Tuning a nanobody against SUMO

The target was small ubiquitin-related modifier (SUMO) from jawed vertebrates: MNNTSQRFQISSTASRIDTYHEKQEGVKTENNDHINLKVAGQDGSVVQFKIKRHTPLSKLMKAYCERQGLTIRQIRFRFDGQPINETDTPAQLEMEDEDTIDVFQQQTGGLY

The starting binder was this nanobody: EVQLVESGGGLVQAGGSLRLSCVASGISIDDHVLAWYRQPPGNERDWVATIIDENTDYADSVKGRFTVSRDNAKNTLYLQMNSLEPEDTATYYCWDTDDKIWGQGTLVTVSS

This is the structural model for those sequences.
């Protein structure tokens, strides 16, 4: 019943046109738009993902869980020893191509 | 409300091909982590393929035969299945990991 959501879907076409213009100009960020990342499990397994540098890493974590048959609650993801937050992106964490994300079982011990 | 509707299932001879479609509403699929699962008769759902950005990932049993793709203009996820085998017989489901929504499923039967 809300007209706003349905009518304004049509205007998203204009947004795609704007995006097209940015890509056509060959902005340097487009050359670095994607990154290959490795996700290393404790069992020695490695899964490789190619994602955009501005895609939230939570999306990668979800895709990894789908592949492995795990829930996000069962594991933790770390980059350079630091926990990865839901909204972190490869660009924000200054990740480079072929960087590794480490996967660990969820810890529940001690003071936490 | 998010809704996923699969289609394209049917009966096909071994060695044949089918293309499944999953039409989404209530979301834009280009920024969601989407997957295909299948449930063989009398068995649990098995992961088949996942797509995020340009990253596609496949179960070993279908790698090289199945291809996941999407058409953002039609808000549709596809699964191209080639070189089908009787073991591919299952109900195929579209899954949105961000919203945790399943489609209704489409039955694929591969006869020998």
């Amino acid at each position: 019943m809300n007209n706003t959501s349905q009518r304004f879907q049509i205007s998203s076409t204009a947004s795609r046109i704007d995006t097209y213009h940015e890509k056509q100009e060959g902005v340097k960020t487009e050359n670095n738009d994607h990154i290959n990342l490795k996700v290393a499990g404790q069992d020695g397994s490695v899964v490789q993902f190619k994602i955009k540098r501005h895609t939230p890493l939570s999306k990668l974590m979800k895709a990894y869980c789908e592949r492995q048959g795990l829930t996000i609650r069962q594991i933790r993801f770390r980059f350079d020893g630091q926990p990865i937050n839901e909204t972190d992106t490869p660009a924000q964490l200054e990740m480079e191509d072929e960087d590794t994300i480490d996967v660990f079982q969820q810890q529940t011990g001690g003071l936490y | 409300e998010v809704q996923l509707v699969e289609s394209g299932g049917g009966l096909v001879q071994a060695g044949g091909s089918l293309r499944l479609s999953c039409v989404a509403s209530g979301i834009s699929i280009d920024d969601h982590v989407l997957a295909w699962y299948r449930q063989p008769p009398g068995n649990e759902r098995d992961w088949v393929a996942t797509i995020i950005d340009e990253n596609t990932d496949y179960a070993d049993s279908v790698k090289g035969r199945f291809t996941v793709s999407r058409d953002n203009a039609k808000n549709t996820l596809y699964l191209q299945m080639n070189s089908l085998e009787p073991e591919d017989t299952a109900t195929y489901y579209c899954w949105d990991t961000d919203d945790k929504i399943w489609g209704q499923g489409t039955l694929v039967t591969v006869s020998s």

The site on SUMO spanned a helical face (Lys59, Leu60, Lys62, Ala63, Glu66 and Arg67), strand residues His34 and Gln48 through Lys52, and the loop residue Thr55. The nanobody's CDR2 reached across strand and helix, while CDR1, CDR3 and the framework met the helix. Numbering is sequential along each chain, with no antibody scheme applied.

Every structure and binding change described here was computed, and none was observed in an experiment. Each candidate altered the nanobody and was compared with the baseline, the best design up to that point.

The first change was p.Asn55Phe in CDR2, where the asparagine lay against SUMO's Phe49 and Lys50 and hydrogen-bonded to the Lys50 backbone. It was favored by the calculation and became the baseline. The phenylalanine gave up the hydrogen bond and rested against target Gln48 and Phe49, so contact between the aromatic rings may have repaid the loss.

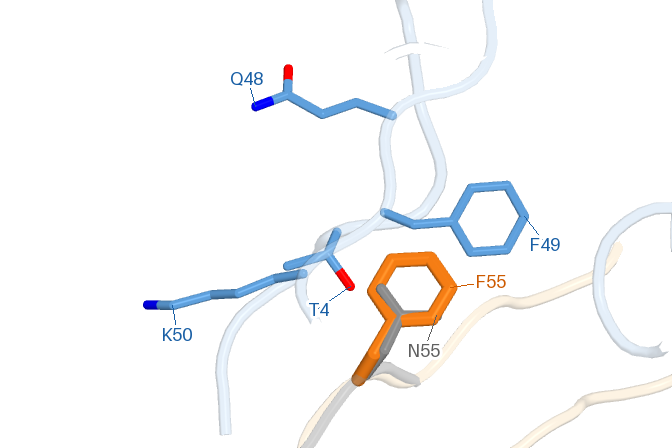
p.Asn55Phe near target Gln48, Phe49 and Lys50, with the old binder laid onto the new pose, the old side chain gray, the new one orange and target residues blue. The close-ups each come from a single predicted structure, whose polar contacts are dashed; a bond that most other predictions lack is treated as absent in the text.

In CDR1, p.Val33Ile enlarged a side chain that sat against Lys59 and Ala63 of the target helix. This candidate came out far behind in the prediction. The model could not place it reliably, leaving no contacts to inspect, though the extra carbon may have crowded the helix.

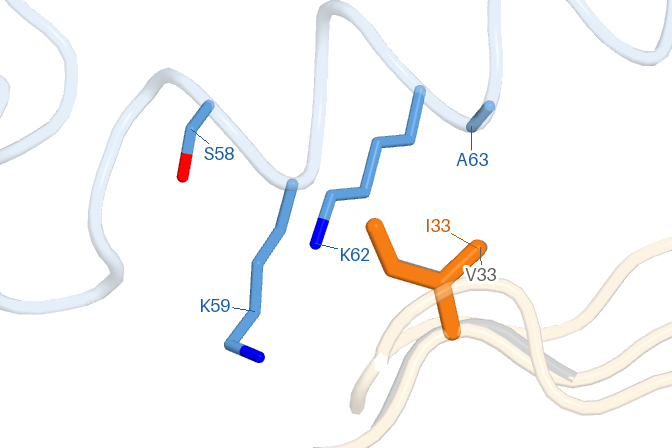
p.Val33Ile laid onto the baseline pose, beside target Lys59, Lys62 and Ala63.

Next, p.Glu54Asp shortened a CDR2 residue that touched and hydrogen-bonded to SUMO's His34. It was predicted to boost binding greatly and was carried forward. Aspartate kept the hydrogen bond, while the binder's Ile52 gained contact with target Ile51 and Leu60, and its Phe55 with Lys50. The shorter link to His34 probably let the loop settle closer.

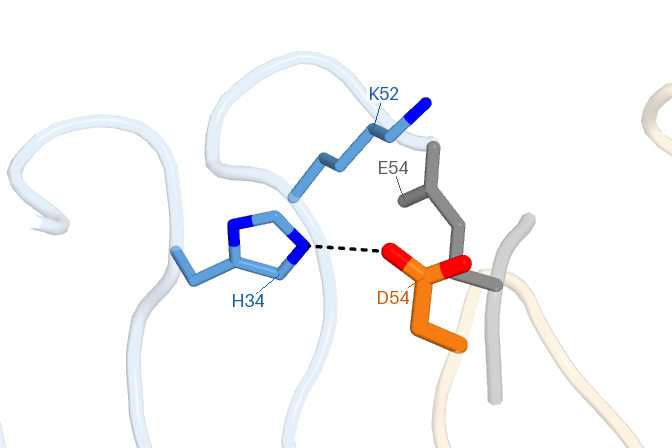
p.Glu54Asp with target His34 and Lys52.

The neighboring CDR2 aspartate, changed by p.Asp53Tyr, touched SUMO's Lys52 and Thr55 and hydrogen-bonded to Thr55 and the Lys52 backbone. The candidate underperformed badly in silico. Tyrosine still met both residues but lost the backbone bond, and the contacts just gained by binder Ile52 and Phe55 disappeared. A bulky ring may have propped the loop away from the target.

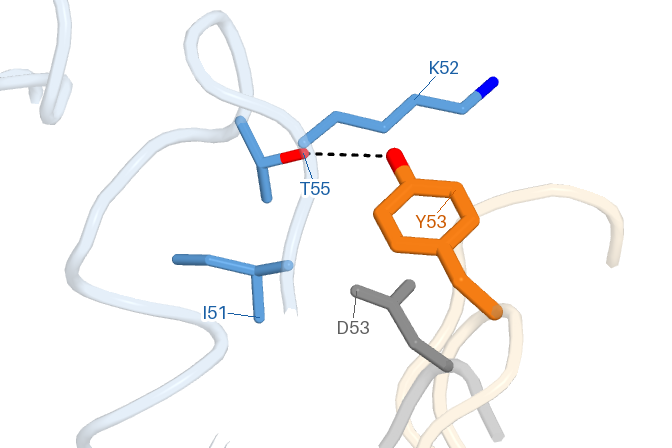
p.Asp53Tyr with target Ile51, Lys52 and Thr55.

With p.Phe55Leu, an aliphatic side chain replaced the ring that now lay against target Phe49 and Lys50. Affinity was expected to fall sharply. Leucine reached only Phe49, binder Ile52 let go of target Ile51 and Leu60, and binder Val33 left Ala63. Hydrophobicity alone was apparently not enough here.

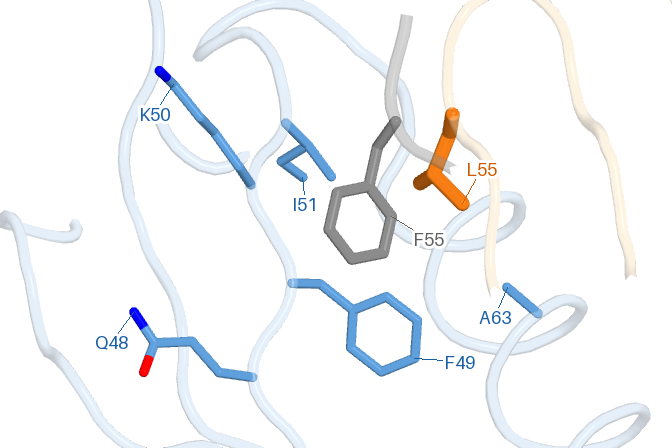
p.Phe55Leu among target Gln48, Phe49, Lys50 and Ile51.

The change p.Thr50Tyr put a large ring in place of a CDR2 threonine that touched SUMO's Ala63. The calculation strongly disfavored it. Tyrosine reached both Phe49 and Ala63, but binder Val33, Ile52 and Asp57 lost close contact with target Ala63, Leu60 and Arg67, respectively. The ring seemed to act as a wedge, gaining contact at its neighbors' expense.

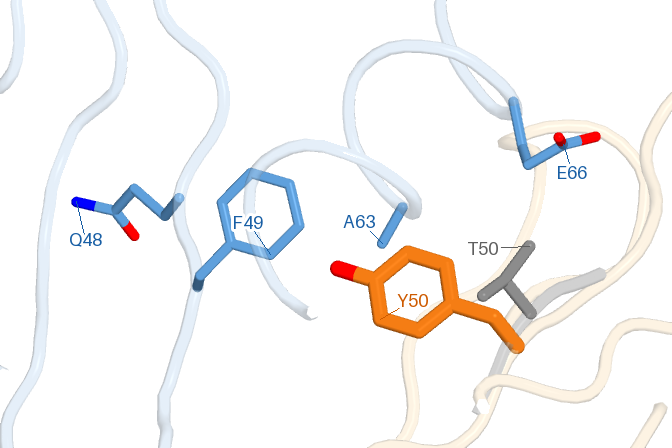
p.Thr50Tyr with target Phe49, Ala63 and Glu66.

Then p.Phe55Asn swapped the ring beside target Phe49 and Lys50 for the original asparagine, this time with Asp54 next door. It came out far behind in the prediction. Asparagine touched both residues and recovered its hydrogen bond to the Lys50 backbone, while binder Thr97 lost contact with target Lys62. As in the first comparison, that bond did not appear to make up for the ring.

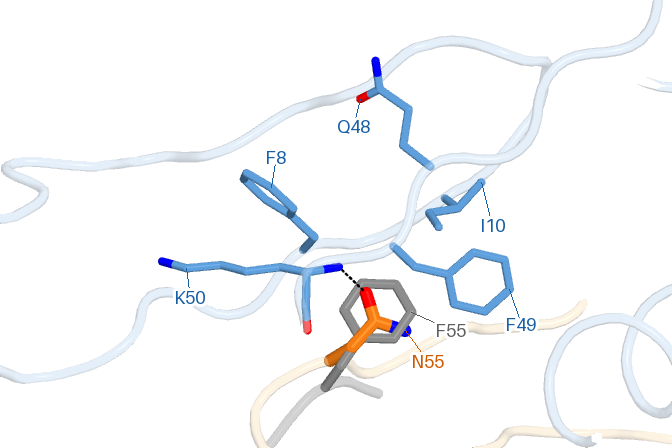
p.Phe55Asn with target Gln48, Phe49 and Lys50.

A small polar residue was tried through p.Val33Ser, replacing the valine that met SUMO's Lys59 and Ala63. This was predicted to diminish binding greatly, and no dependable pose emerged. Serine may have offered too little nonpolar surface to cover that part of the helix.

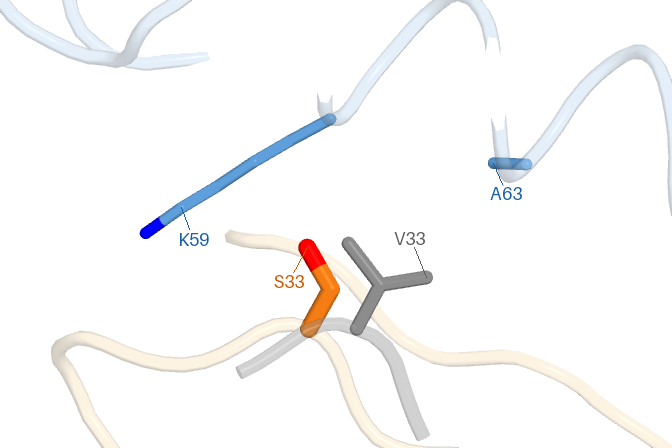
p.Val33Ser with target Lys59 and Ala63.

The change p.Asp57Glu lengthened a CDR2 acid that lay along target Arg67 and formed a salt bridge with it. It underperformed by a wide margin in silico. Glutamate kept both the contact and the salt bridge, so the contacts did not explain the result. One possibility was the cost of holding a more flexible side chain in place.

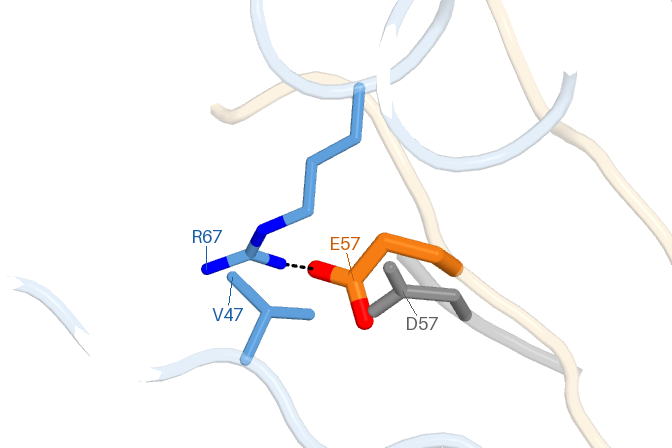
p.Asp57Glu with target Val47 and Arg67.

With p.Phe55Asp, a negative charge replaced the ring against SUMO's Phe49 and Lys50. The prediction came out about level, and the baseline kept phenylalanine. Aspartate made the same contacts as asparagine had, including the Lys50 backbone bond, and binder Thr97 again lost target Lys62. Since asparagine had fared much worse, attraction to this lysine-rich surface may have compensated for the missing ring.

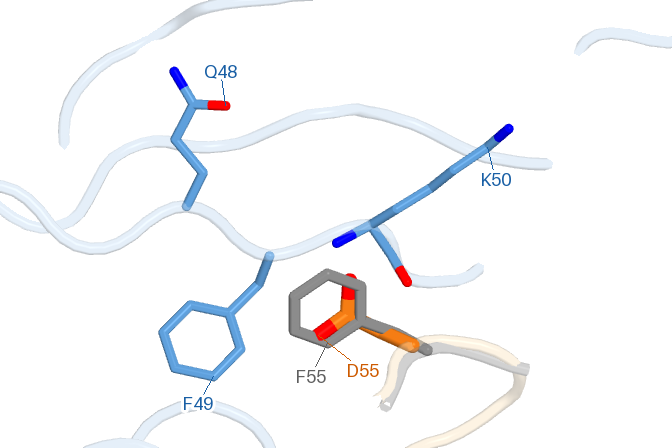
p.Phe55Asp with target Gln48, Phe49 and Lys50.

In CDR2, p.Ile52Arg replaced a side chain nestled among target Ile51, Lys59, Leu60 and Ala63. It was expected to reduce affinity severely. The model found no trustworthy arrangement for the complex, plausibly because a positive charge suited neither a largely nonpolar pocket nor the lysine at its edge.

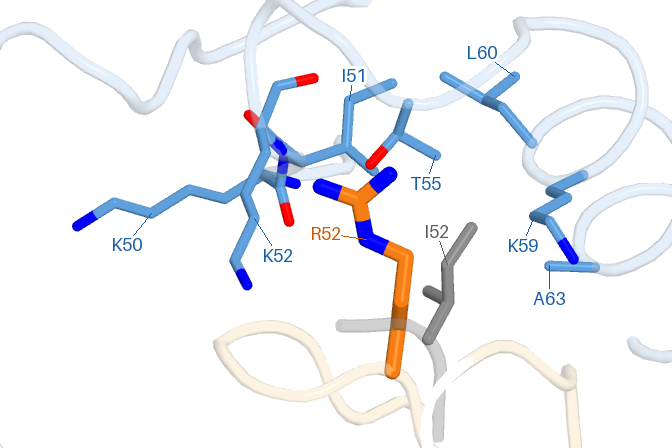
p.Ile52Arg laid onto the baseline pose, among target Ile51, Lys59, Leu60 and Ala63.

The change p.Val33Leu moved the branch point outward on the residue facing SUMO's Lys59 and Ala63. It was heavily disfavored by the calculation. Leucine touched Lys62 instead, and CDR2 rearranged its contacts. Binder Ile52 traded Leu60 for Thr55, and Asp54 pressed against His34 and made a backbone hydrogen bond with Lys50, but Thr50 lost Ala63 and Phe55 lost Lys50. Together with isoleucine and serine, this suggested a space closely fitted to valine.

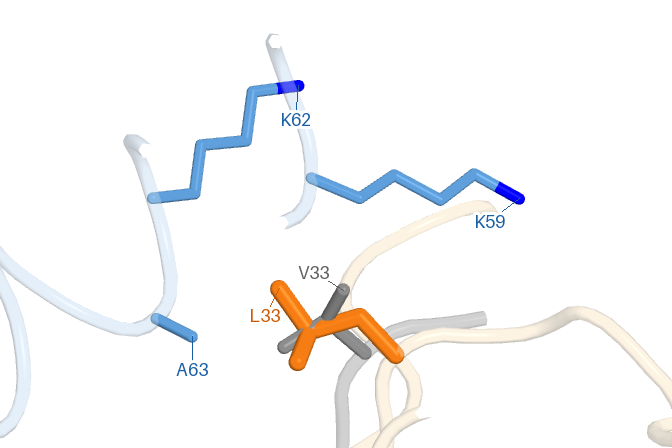
p.Val33Leu with target Lys59, Lys62 and Ala63.

Also in CDR1, p.His32Tyr changed a residue that only grazed target Lys59. The candidate finished far behind in the prediction. Tyrosine made just as little contact, but the pose shifted, and binder Tyr37, Ile52 and Thr97 lost close contact with target Glu66, Leu60 and Lys62, respectively. The effect was probably indirect, perhaps through the shape of the loop.

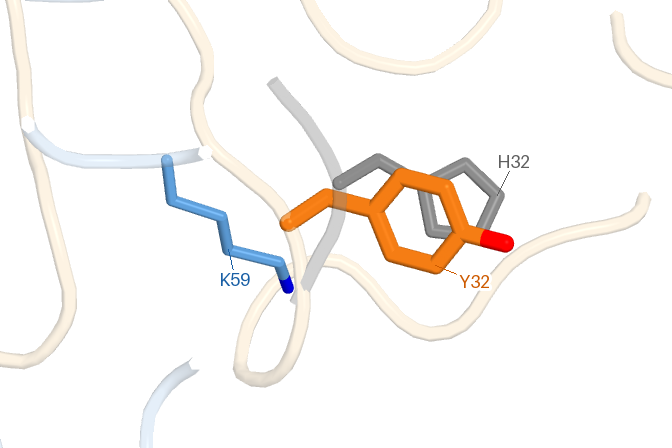
p.His32Tyr beside target Lys59.

Next came p.Asp53Ser, which trimmed the acid that hydrogen-bonded to SUMO's Thr55 and the backbone of Lys52. A large loss of binding was predicted, and the pose was too uncertain to interpret. With both a smaller and a larger neutral residue faring poorly, aspartate's charge and reach likely mattered.

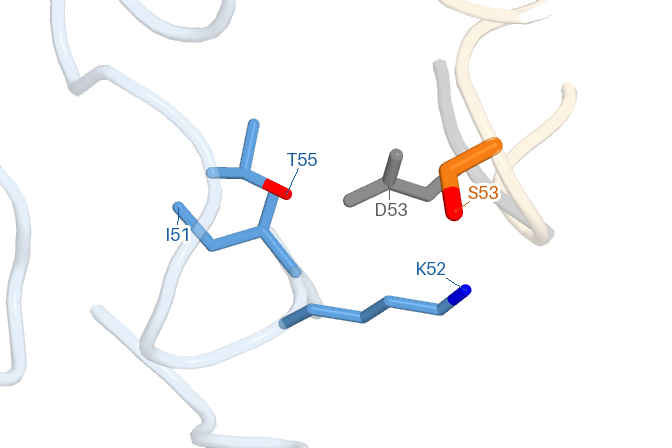
p.Asp53Ser with target Ile51, Lys52 and Thr55.

The change p.Thr50Ala shrank the side chain resting on target Ala63. It performed about the same in silico and was not kept. Alanine made no consistent contact with SUMO, and the binder's framework Tyr37 lost both its contact and its hydrogen bond with Glu66. Those interactions seemed dispensable in this candidate, and the position tolerated less bulk much better than it had tolerated tyrosine.

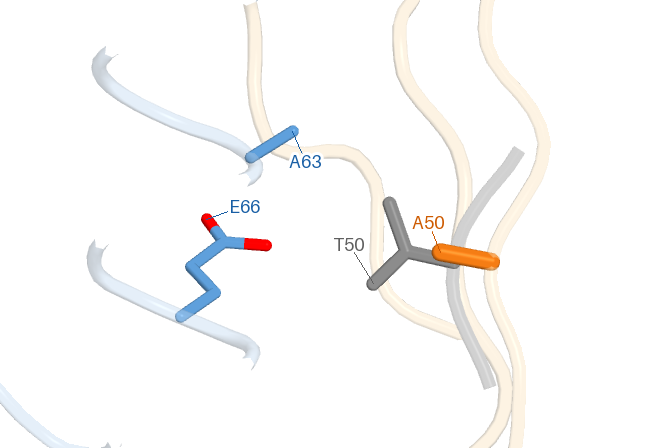
p.Thr50Ala with target Ala63 and Glu66.

With p.Phe55Tyr, a hydroxyl was added to the ring lying against SUMO's Phe49 and Lys50. Affinity was expected to drop steeply. Tyrosine kept both contacts, although binder Ile52 lost target Leu60. The hydroxyl may have nudged the loop, but the contacts gave little explanation for so large an effect.

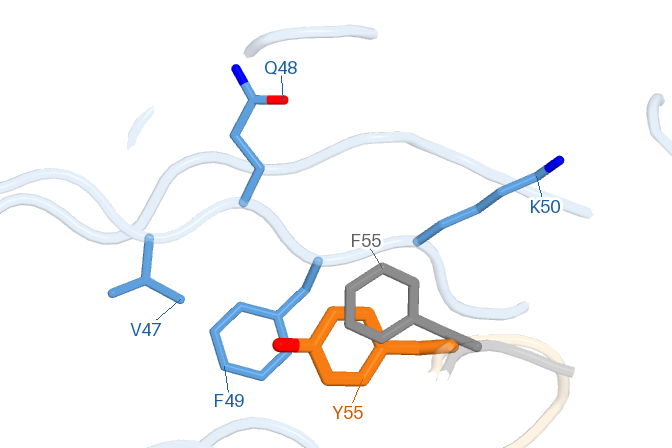
p.Phe55Tyr with target Gln48, Phe49 and Lys50.

At the same position, p.Phe55Gln offered a flexible amide in place of the ring touching target Phe49 and Lys50. The calculation disfavored it strongly. Glutamine touched Phe49 and hydrogen-bonded to the backbones of Gln48 and Lys50, and binder Ile52 gained contact with Phe49. Bonds to an exposed strand compete with water, which may explain why a neutral amide again fell short.

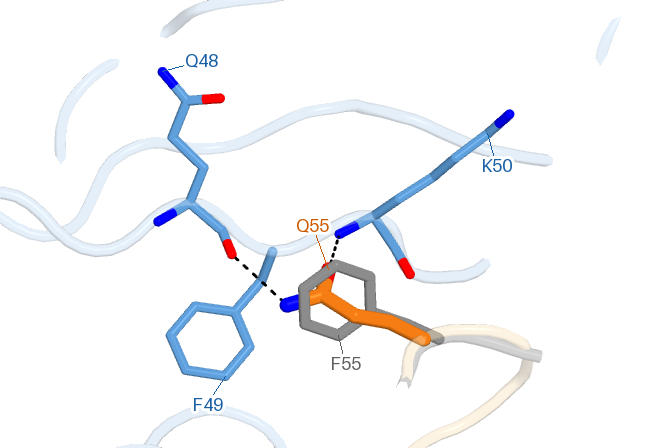
p.Phe55Gln with target Gln48, Phe49 and Lys50.

The change p.Ile52Phe brought an aromatic ring to the position surrounded by SUMO's Ile51, Lys59, Leu60 and Ala63. It outperformed the baseline in silico and took its place. Phenylalanine kept all those contacts and added Thr55, probably filling the pocket more completely. Binder Asp53 gave up its contact and backbone bond with target Lys52 but formed a salt bridge with Lys59. Binder Val33 moved from Ala63 to Lys62, and Asp54 nestled against His34.

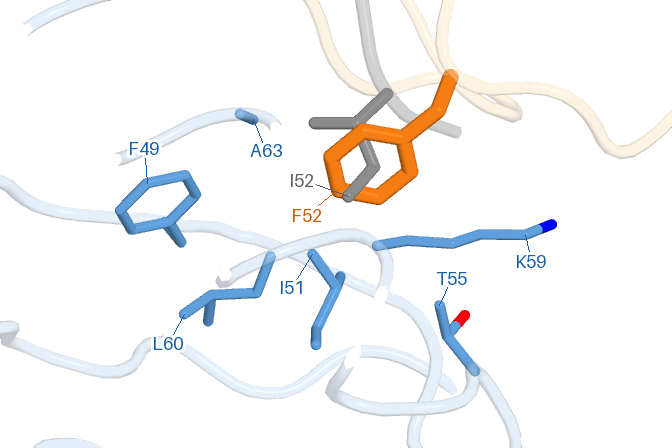
p.Ile52Phe among target Ile51, Thr55, Lys59, Leu60 and Ala63.

In CDR3, p.Asp98Ser removed an acid that formed a salt bridge with target Lys62. This was predicted to diminish binding greatly, and the complex could not be modelled with confidence. The charge pair had likely helped to secure CDR3 against the helix.

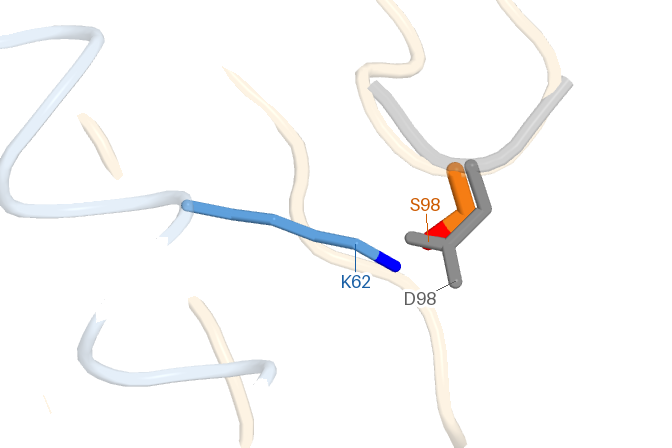
p.Asp98Ser laid onto the baseline pose, beside target Lys62.

The best design overall carried p.Ile52Phe + p.Glu54Asp + p.Asn55Phe, all in CDR2. It came out far ahead of the starting nanobody in the prediction, with a confidently modelled interface.

Its sequence was: EVQLVESGGGLVQAGGSLRLSCVASGISIDDHVLAWYRQPPGNERDWVATIFDDFTDYADSVKGRFTVSRDNAKNTLYLQMNSLEPEDTATYYCWDTDDKIWGQGTLVTVSS

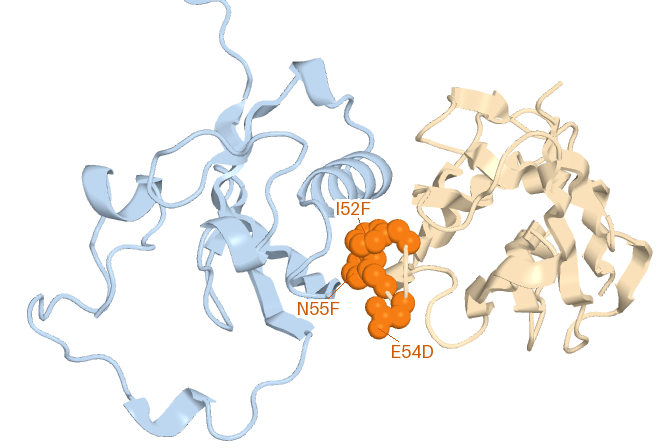
The final complex, with the target pale blue, the binder pale orange and the side chains that differ from the start shown as orange spheres.

The predictions favored a binder with a nonpolar anchor between SUMO's strand and helix, surrounded by short acids. Phenylalanine at binder position 52 best suited the pocket formed by target Ile51, Thr55, Lys59, Leu60 and Ala63. Position 55, against target Phe49, preferred phenylalanine, with aspartate about equal when tested. Position 33 called for valine against the helix, and position 50 for something small, either threonine or alanine.

Around that core, the calculation favored aspartate at binder position 53 for target Thr55 and Lys59, at 54 for His34, at 57 for Arg67 and at 98 for Lys62. Binder Tyr37, Trp47, Trp95 and Thr97 met target Glu66 in the final model, and the backbones of Asp31 and Tyr58 bonded to target Lys59 and Arg67, but none of these binder residues was varied.

The predictions argued against arginine in the pocket, longer acids at 54 and 57, neutral replacements at 53 and 98, and resizing Val33. They also disfavored tyrosine at 32, 50, 53 and 55, and leucine or a neutral amide at 55. On this surface, they tended to reward side chains that fitted while leaving their neighbors well seated, more than those that simply added a hydrogen bond.